# Fitting a nanobody to a helical site on a thiamine-binding domain protein

The site posed a mixed chemical problem: leucine, isoleucine and alanine offered greasy surface, but lay among charged side chains and a loop with exposed backbone. A binder had to cover the nonpolar parts without burying polar groups unpartnered. The target was a thiamine-binding protein domain-containing protein from Kickxellaceae, possibly a single domain of it.

Target sequence: MYVSGEIQIVPIGADVSFTRYIAKVKTILDASGLQHTMHDSGTNFQGDFALVTRVTEECMQSVMDNGAPRVLCYLKLGARTDKEYAKELPAAEKVKKYLDQQQQEQ

Starting nanobody: QVQLQESGGGLVQAGGSLRLSCAASGSGYSIIWEGWYRQAPGKEREFVAGIYRDDLINYADSVKGRFTISRDNDTVYLQMNSLKPEDTAVYYCAALAKSKSRTKTLELYWGQGTQVTVSS

The predicted pose of the binder on its target:
Amino acid sequence: MYVSGEIQIVPIGADVSFTRYIAKVKTILDASGLQHTMHDSGTNFQGDFALVTRVTEECMQSVMDNGAPRVLCYLKLGARTDKEYAKELPAAEKVKKYLDQQQQEQ
Amino acid sequence: QVQLQESGGGLVQAGGSLRLSCAASGSGYSIIWEGWYRQAPGKEREFVAGIYRDDLINYADSVKGRFTISRDNDTVYLQMNSLKPEDTAVYYCAALAKSKSRTKTLELYWGQGTQVTVSS
Repeated sequence: MYVSGEIQIVPIGADVSFTRYIAKVKTILDASGLQHTMHDSGTNFQGDFALVTRVTEECMQSVMDNGAPRVLCYLKLGARTDKEYAKELPAAEKVKKYLDQQQQEQ
Repeated sequence: QVQLQESGGGLVQAGGSLRLSCAASGSGYSIIWEGWYRQAPGKEREFVAGIYRDDLINYADSVKGRFTISRDNDTVYLQMNSLKPEDTAVYYCAALAKSKSRTKTLELYWGQGTQVTVSS
């Protein structure tokens, strides 16, 4: 099943830089080949459900391996059958282009 | 720590085939993922294919149906069929590996690269 969504990984009980944990998450995302865009509140993605769940597990395990005694994962998933996902444009970019076009027409 | 040795690159005509190999060596590490990236002149390095230790496989859309990744112990293969001129690049093997020490440091390792040239 091809899915899109957002993942947020939150280390709990760690007293070190959040940046170090995010760097490991980025490394795992990049290695997997999963289509993704990292931003301030998480990572948007598209891909096969099996790949997404594997990457999610690896990200959570990496955070705990690096010293966090707990990890919280917020995983939002969506799927659809009425059309194909856009491979290069996130939904936010589509909305921005629509709004920009309306301004020019006004 | 983890050392990757690529082989199998070369010059081939469009429509032809090549098989790349990547042998991993080193001790004190657990490899969880191996894969291939490529970099054409003037472009960023891009994902091609990857395989996890449990045989979960992912391909870039541009190579699906033409390339096949496989693994035999510590050697990963990329069978490249129906090659196109746009497949011309330096192909890099990569491995995501975790130290077996208490720190369990996860790092991404790269091979030296092997040139693939597809003539039209």

Every structure and binding effect here was calculated, and none was measured. Numbering runs sequentially along each chain, not by an antibody scheme. Each variant was built on, and compared with, the template, meaning the best design so far.

## 1. L96Y

Binder Leu96, in CDR3, only grazed target Thr27, Ile28 and Ala31. Binding under L96Y was predicted to be severely impaired. The tyrosine packed against Thr27 and Ile28 but no longer reached Ala31. Its large, polar-tipped ring may have fitted poorly against this helix.

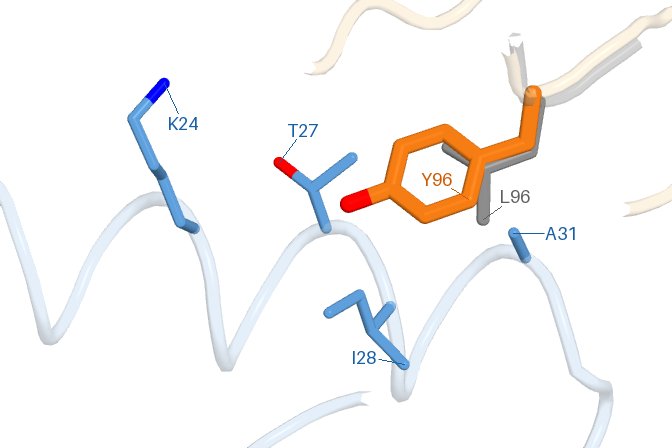
L96Y, with the old side chain gray, the new one orange, and target Lys24, Thr27, Ile28 and Ala31 blue. In every panel, a dashed line is a polar contact in that particular model; the text follows the consensus of the predictions, so the two can differ.

## 2. R53D and L108F

Binder Arg53, in CDR2, had no steady target contact, while Leu108, in CDR3, rested on target Thr27. With both mutations, the modelled hold loosened. Asp53 formed a salt bridge with target Arg54, and Phe108 covered Thr27 and Ala31, but binder Glu107 lost its salt bridge to target Lys24. This variant alone could not apportion the cost.

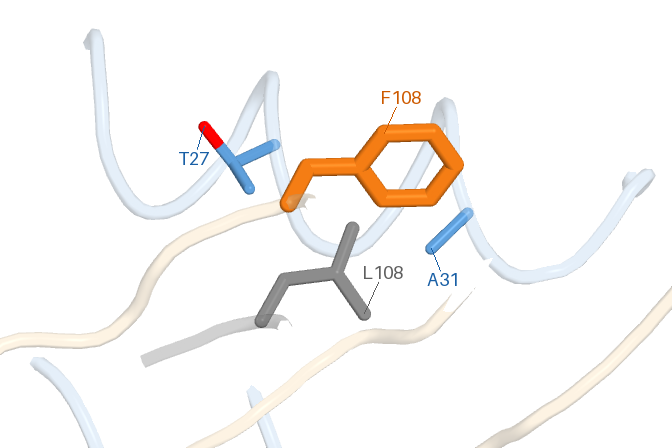
L108F beside target Thr27 and Ala31.

## 3. L56R and L108N

Binder Leu56, in CDR2, packed against target Ala50, Leu51 and Arg54, and Leu108 against Thr27. Predicted affinity fell sharply, and no reliable pose emerged. Both mutations made nonpolar contacts polar, and Arg56 would have brought positive charge near target Arg54, so either could have been responsible.

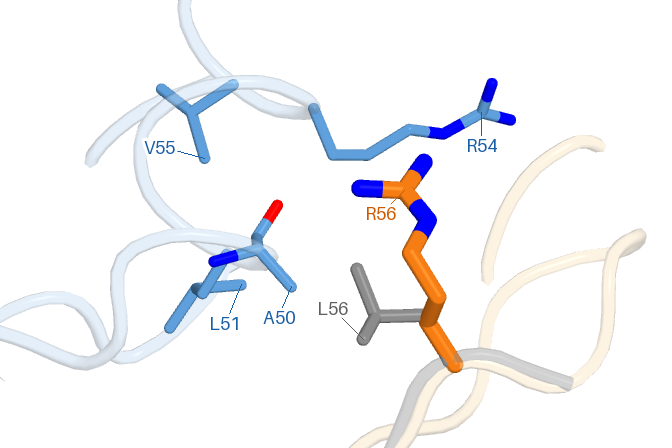
L56R, overlaid on the earlier design's pose, with target Ala50, Leu51, Arg54 and Val55.

## 4. L108F

Here binder Leu108, the partner of target Thr27, changed alone. Computed binding was impaired. Phenylalanine again added Ala31, and the bridge from Glu107 to target Lys24 again vanished. The ring probably disturbed the neighboring stretch of CDR3, and could have accounted for the second variant's decline by itself.

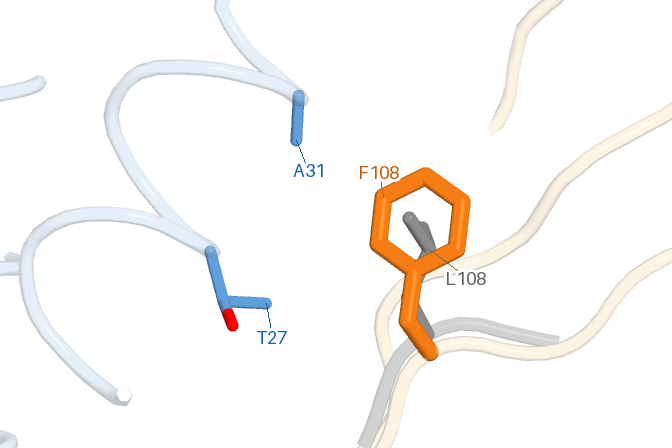
L108F with target Thr27 and Ala31.

## 5. W33Y and N58R

Binder Trp33, in CDR1, lay against target Ala31. Asn58, in CDR2, hydrogen-bonded to the backbone of target Ser32 and packed against Leu51. With this pair, the predicted hold loosened greatly, leaving no trustworthy pose. Long, charged arginine may have been unable to replace the compact amide, though Tyr33 could also have contributed.

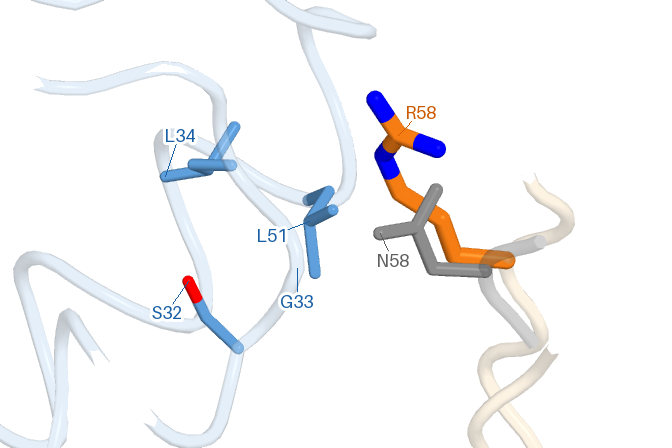
N58R near target Ser32, Gly33, Leu34 and Leu51.

## 6. K104G

Binder Lys104, in CDR3, leaned on target Asp65. Under K104G, computed affinity stayed about level, and the template was retained. Glycine hardly touched Asp65, suggesting that the lysine contact was worth little in this template.

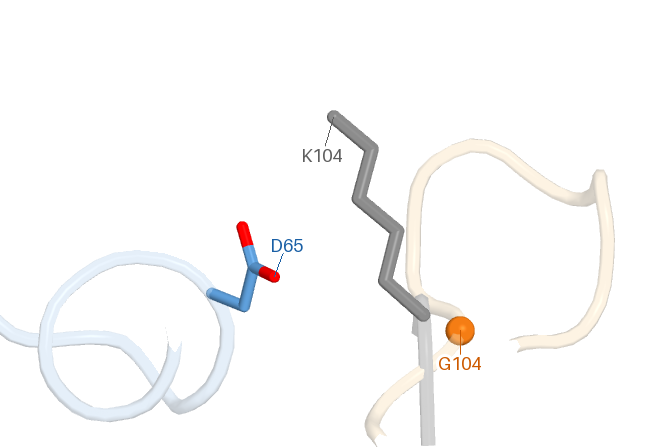
K104G beside target Asp65.

## 7. T103R

Binder Thr103, also in CDR3, just brushed target Asp65. Binding under T103R was predicted to be preserved, and the template stood. Arginine remained a marginal contact and formed no salt bridge: an opposite charge nearby does not guarantee pairing.

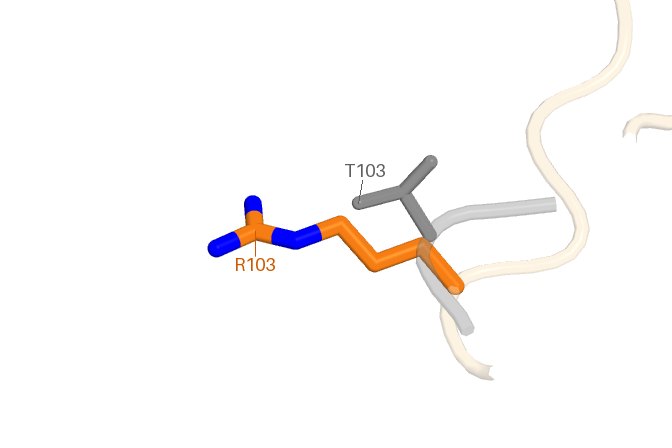
T103R, with no target residue close enough to draw.

## 8. L108A

This mutation shortened binder Leu108, which packed against target Thr27. The modelled hold loosened. Alanine scarcely reached Thr27. Since both a smaller and a larger side chain had fared worse, leucine's size and shape seemed to suit the position.

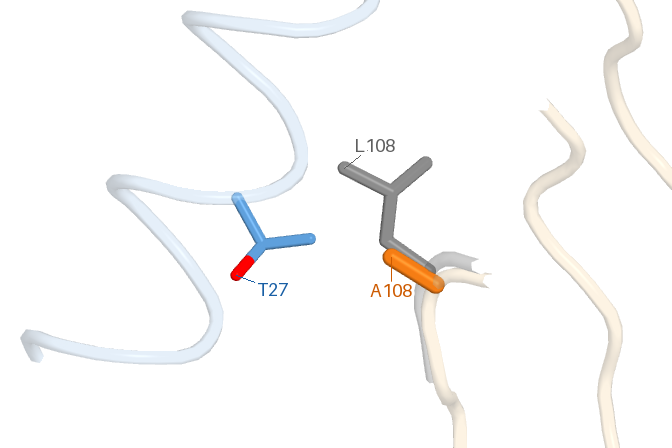
L108A and target Thr27, with the old binder overlaid on the new pose.

## 9. T103N

Binder Thr103, at the fringe of target Asp65, became asparagine. Affinity was expected to stay put, so the template remained. The amide was as peripheral as threonine and arginine had been, suggesting a tolerant position.

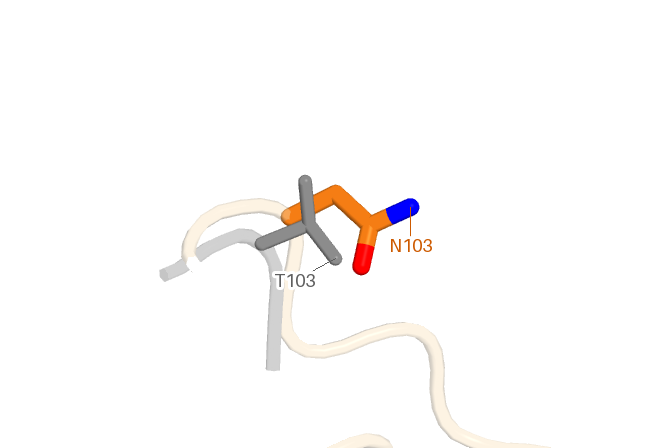
T103N, with no target residue within drawing range.

## 10. K98N and L108R

Binder Lys98, in CDR3, formed a salt bridge with target Asp65, and Leu108 packed against Thr27. Predicted binding under this pair was impaired. Asn98 only skimmed Asp65, while Arg108 glanced off Thr27, Asp30 and Ala31. Losing the charge pair, the nonpolar packing or both could have explained it.

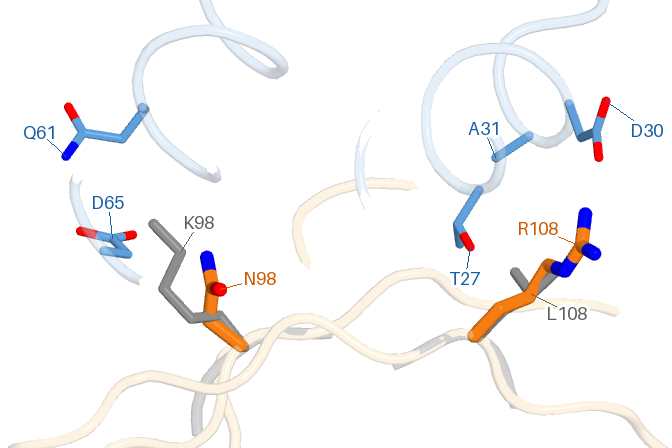
L108R and K98N with target Thr27, Asp30, Ala31, Gln61 and Asp65.

## 11. Y52I and L56V

In CDR2, binder Tyr52 lay against target Arg54, and Leu56 against Ala50, Leu51 and Arg54. With both shortened, the computed hold loosened. Ile52 packed against Arg54 and Glu58, while Val56 lost Ala50.

Elsewhere, binder Trp33 reached target Ser32, and binder Arg53 and Asp55 formed salt bridges with target Glu58 and Arg54, respectively. However, target Lys24 lost its hydrogen bond to the Leu106 backbone and its bridge to Glu107. The nanobody may have tilted toward CDR2 at the expense of CDR3.

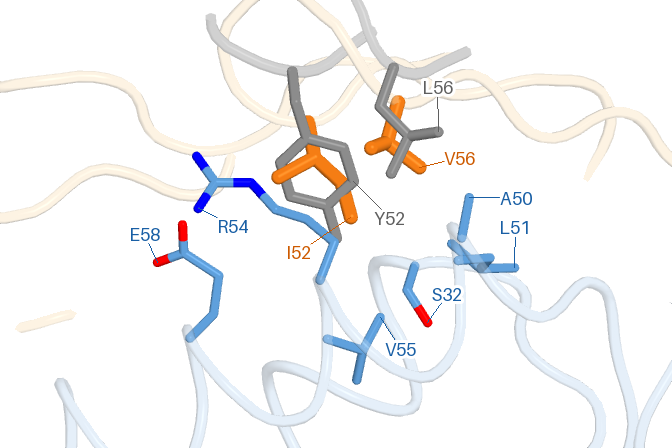
Y52I and L56V with target Ser32, Ala50, Leu51, Arg54, Val55 and Glu58.

## 12. Y52F and R53D

Binder Tyr52 packed against target Arg54, while Arg53 lacked a steady partner. Predicted affinity increased, and this variant became the template. Phe52 reached Leu51 as well as Arg54, and Asp53 formed a salt bridge with Arg54. Removing the hydroxyl plausibly suited the greasy leucine, and reversing the charge complemented the arginine, but neither mutation was tested alone.

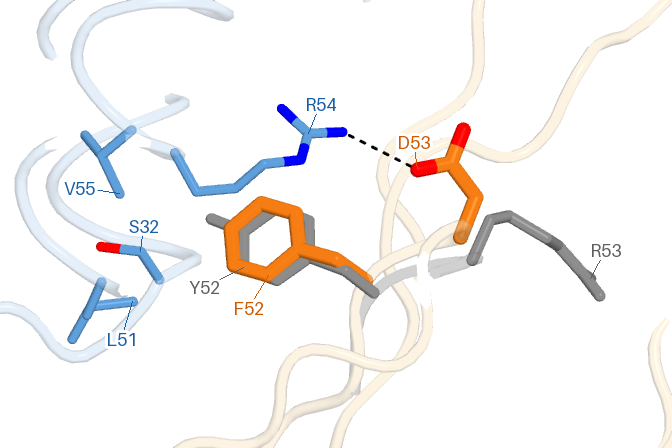
Y52F and R53D with target Ser32, Leu51, Arg54 and Val55.

## 13. F52Y and D53Y

Binder Phe52 now covered target Leu51 and Arg54, and Asp53 paired with Arg54. With tyrosine at both positions, modelled binding was impaired. Tyr52 lost Leu51, and Tyr53 only grazed Arg54 and Glu58. Both recent gains disappeared together, so their separate worth stayed unresolved.

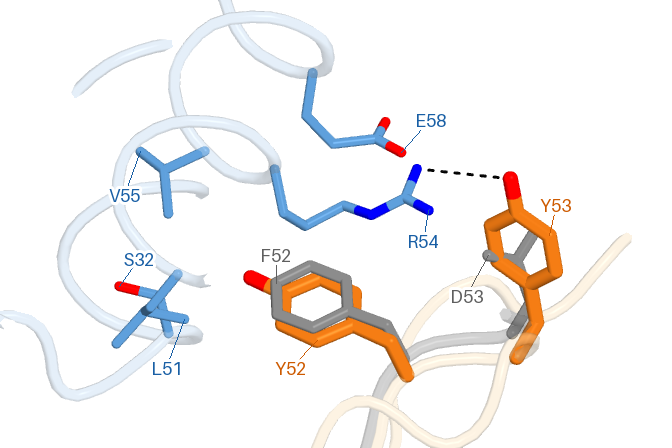
F52Y and D53Y with target Ser32, Leu51, Arg54, Val55 and Glu58.

## 14. L56F and L96F

Binder Leu56 sat against target Ala50, Leu51 and Arg54, and in this template Leu96 packed against Ile28 and Ala31. With both enlarged, the predicted hold loosened drastically, and no dependable pose was found. Crowding at either position was plausible, and would echo the result with Tyr96.

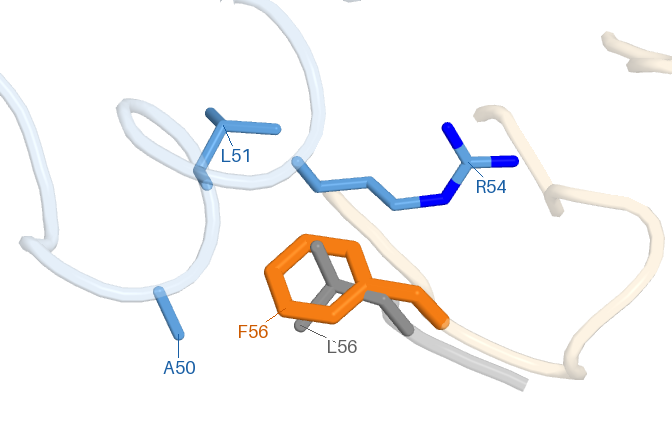
L56F near target Ala50, Leu51 and Arg54.

## 15. W33I

Binder Trp33 rested on target Ala31. Under W33I, computed affinity increased, and the mutation was carried into the template. Isoleucine packed against both Ala31 and Ser32. Binder Asn58 gained a hydrogen bond to the backbone of target Gly33, and Lys104 a salt bridge with Asp65. The smaller side chain probably let the loop seat more closely. Glu107 lost its bridge to target Lys24, so that pairing was evidently dispensable here.

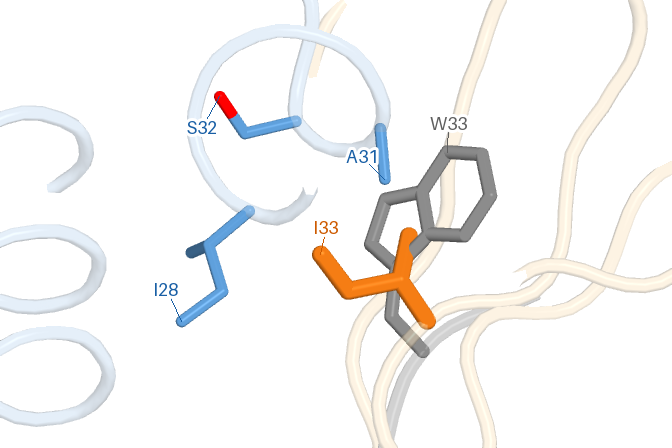
W33I with target Ile28, Ala31 and Ser32.

## 16. F52V and L56F

Binder Phe52 now spanned target Ser32, Leu51, Arg54 and Val55, while Leu56 covered Ala50, Leu51 and Arg54. Binding under these mutations was predicted to be severely impaired. Val52 barely reached Leu51 and Arg54, Phe56 lost Leu51, and binder Asp54 lost its salt bridge with target Arg54. Moving the ring from one position to the other apparently left Leu51 poorly covered.

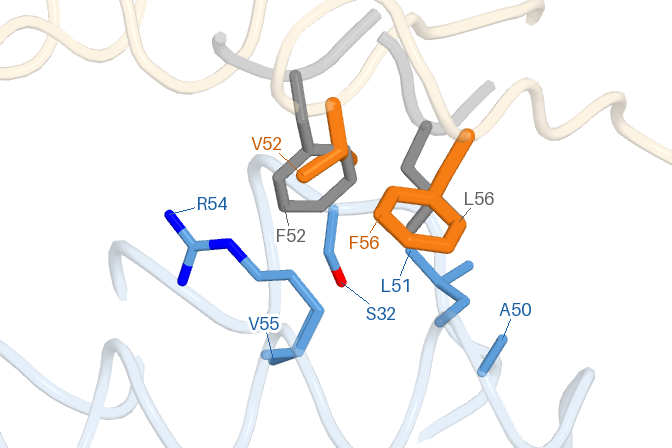
L56F and F52V with target Ser32, Ala50, Leu51, Arg54 and Val55.

## What this target wants from a binder

The best design was variant 15, carrying W33I, Y52F and R53D. It was predicted to bind far better than the starting nanobody, with a confidently modelled interface.

Final sequence: QVQLQESGGGLVQAGGSLRLSCAASGSGYSIIIEGWYRQAPGKEREFVAGIFDDDLINYADSVKGRFTISRDNDTVYLQMNSLKPEDTAVYYCAALAKSKSRTKTLELYWGQGTQVTVSS

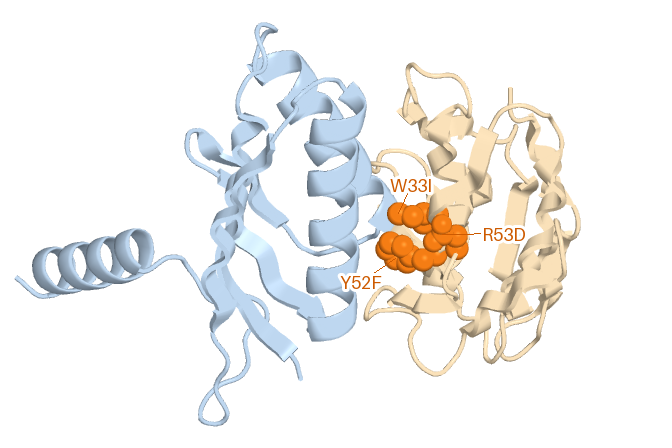
The final complex, with the target pale blue, the binder pale orange and side chains that differ from the start as orange spheres.

Around target Leu51 and Arg54, the predictions favored a nonpolar ring at binder position 52 and leucine at 56, with Asp53 and Asp54 answering the arginine's charge. Along the target stretch from Thr27 to Ser32, they favored medium aliphatic side chains: binder Ile33, Leu96 and Leu108.

Polar contacts completed the modelled interface. Binder Tyr37 bonded to the backbone of target Asp30 and Ala31, and Asn58 to that of Ser32 and Gly33, where Phe47 also packed. The Leu106 backbone held target Lys24, and Lys98 and Lys104 paired with Asp65, although positions 103 and 104 had tolerated substitution in the starting design.

The predictions argued against aromatic rings at binder positions 96 and 108, and against shrinking 108. Replacing Leu56, Asn58 or Lys98, making 108 polar, or shortening 52 also fared worse, though only in paired mutations. Overall, they favored well-matched size and charge over added bulk.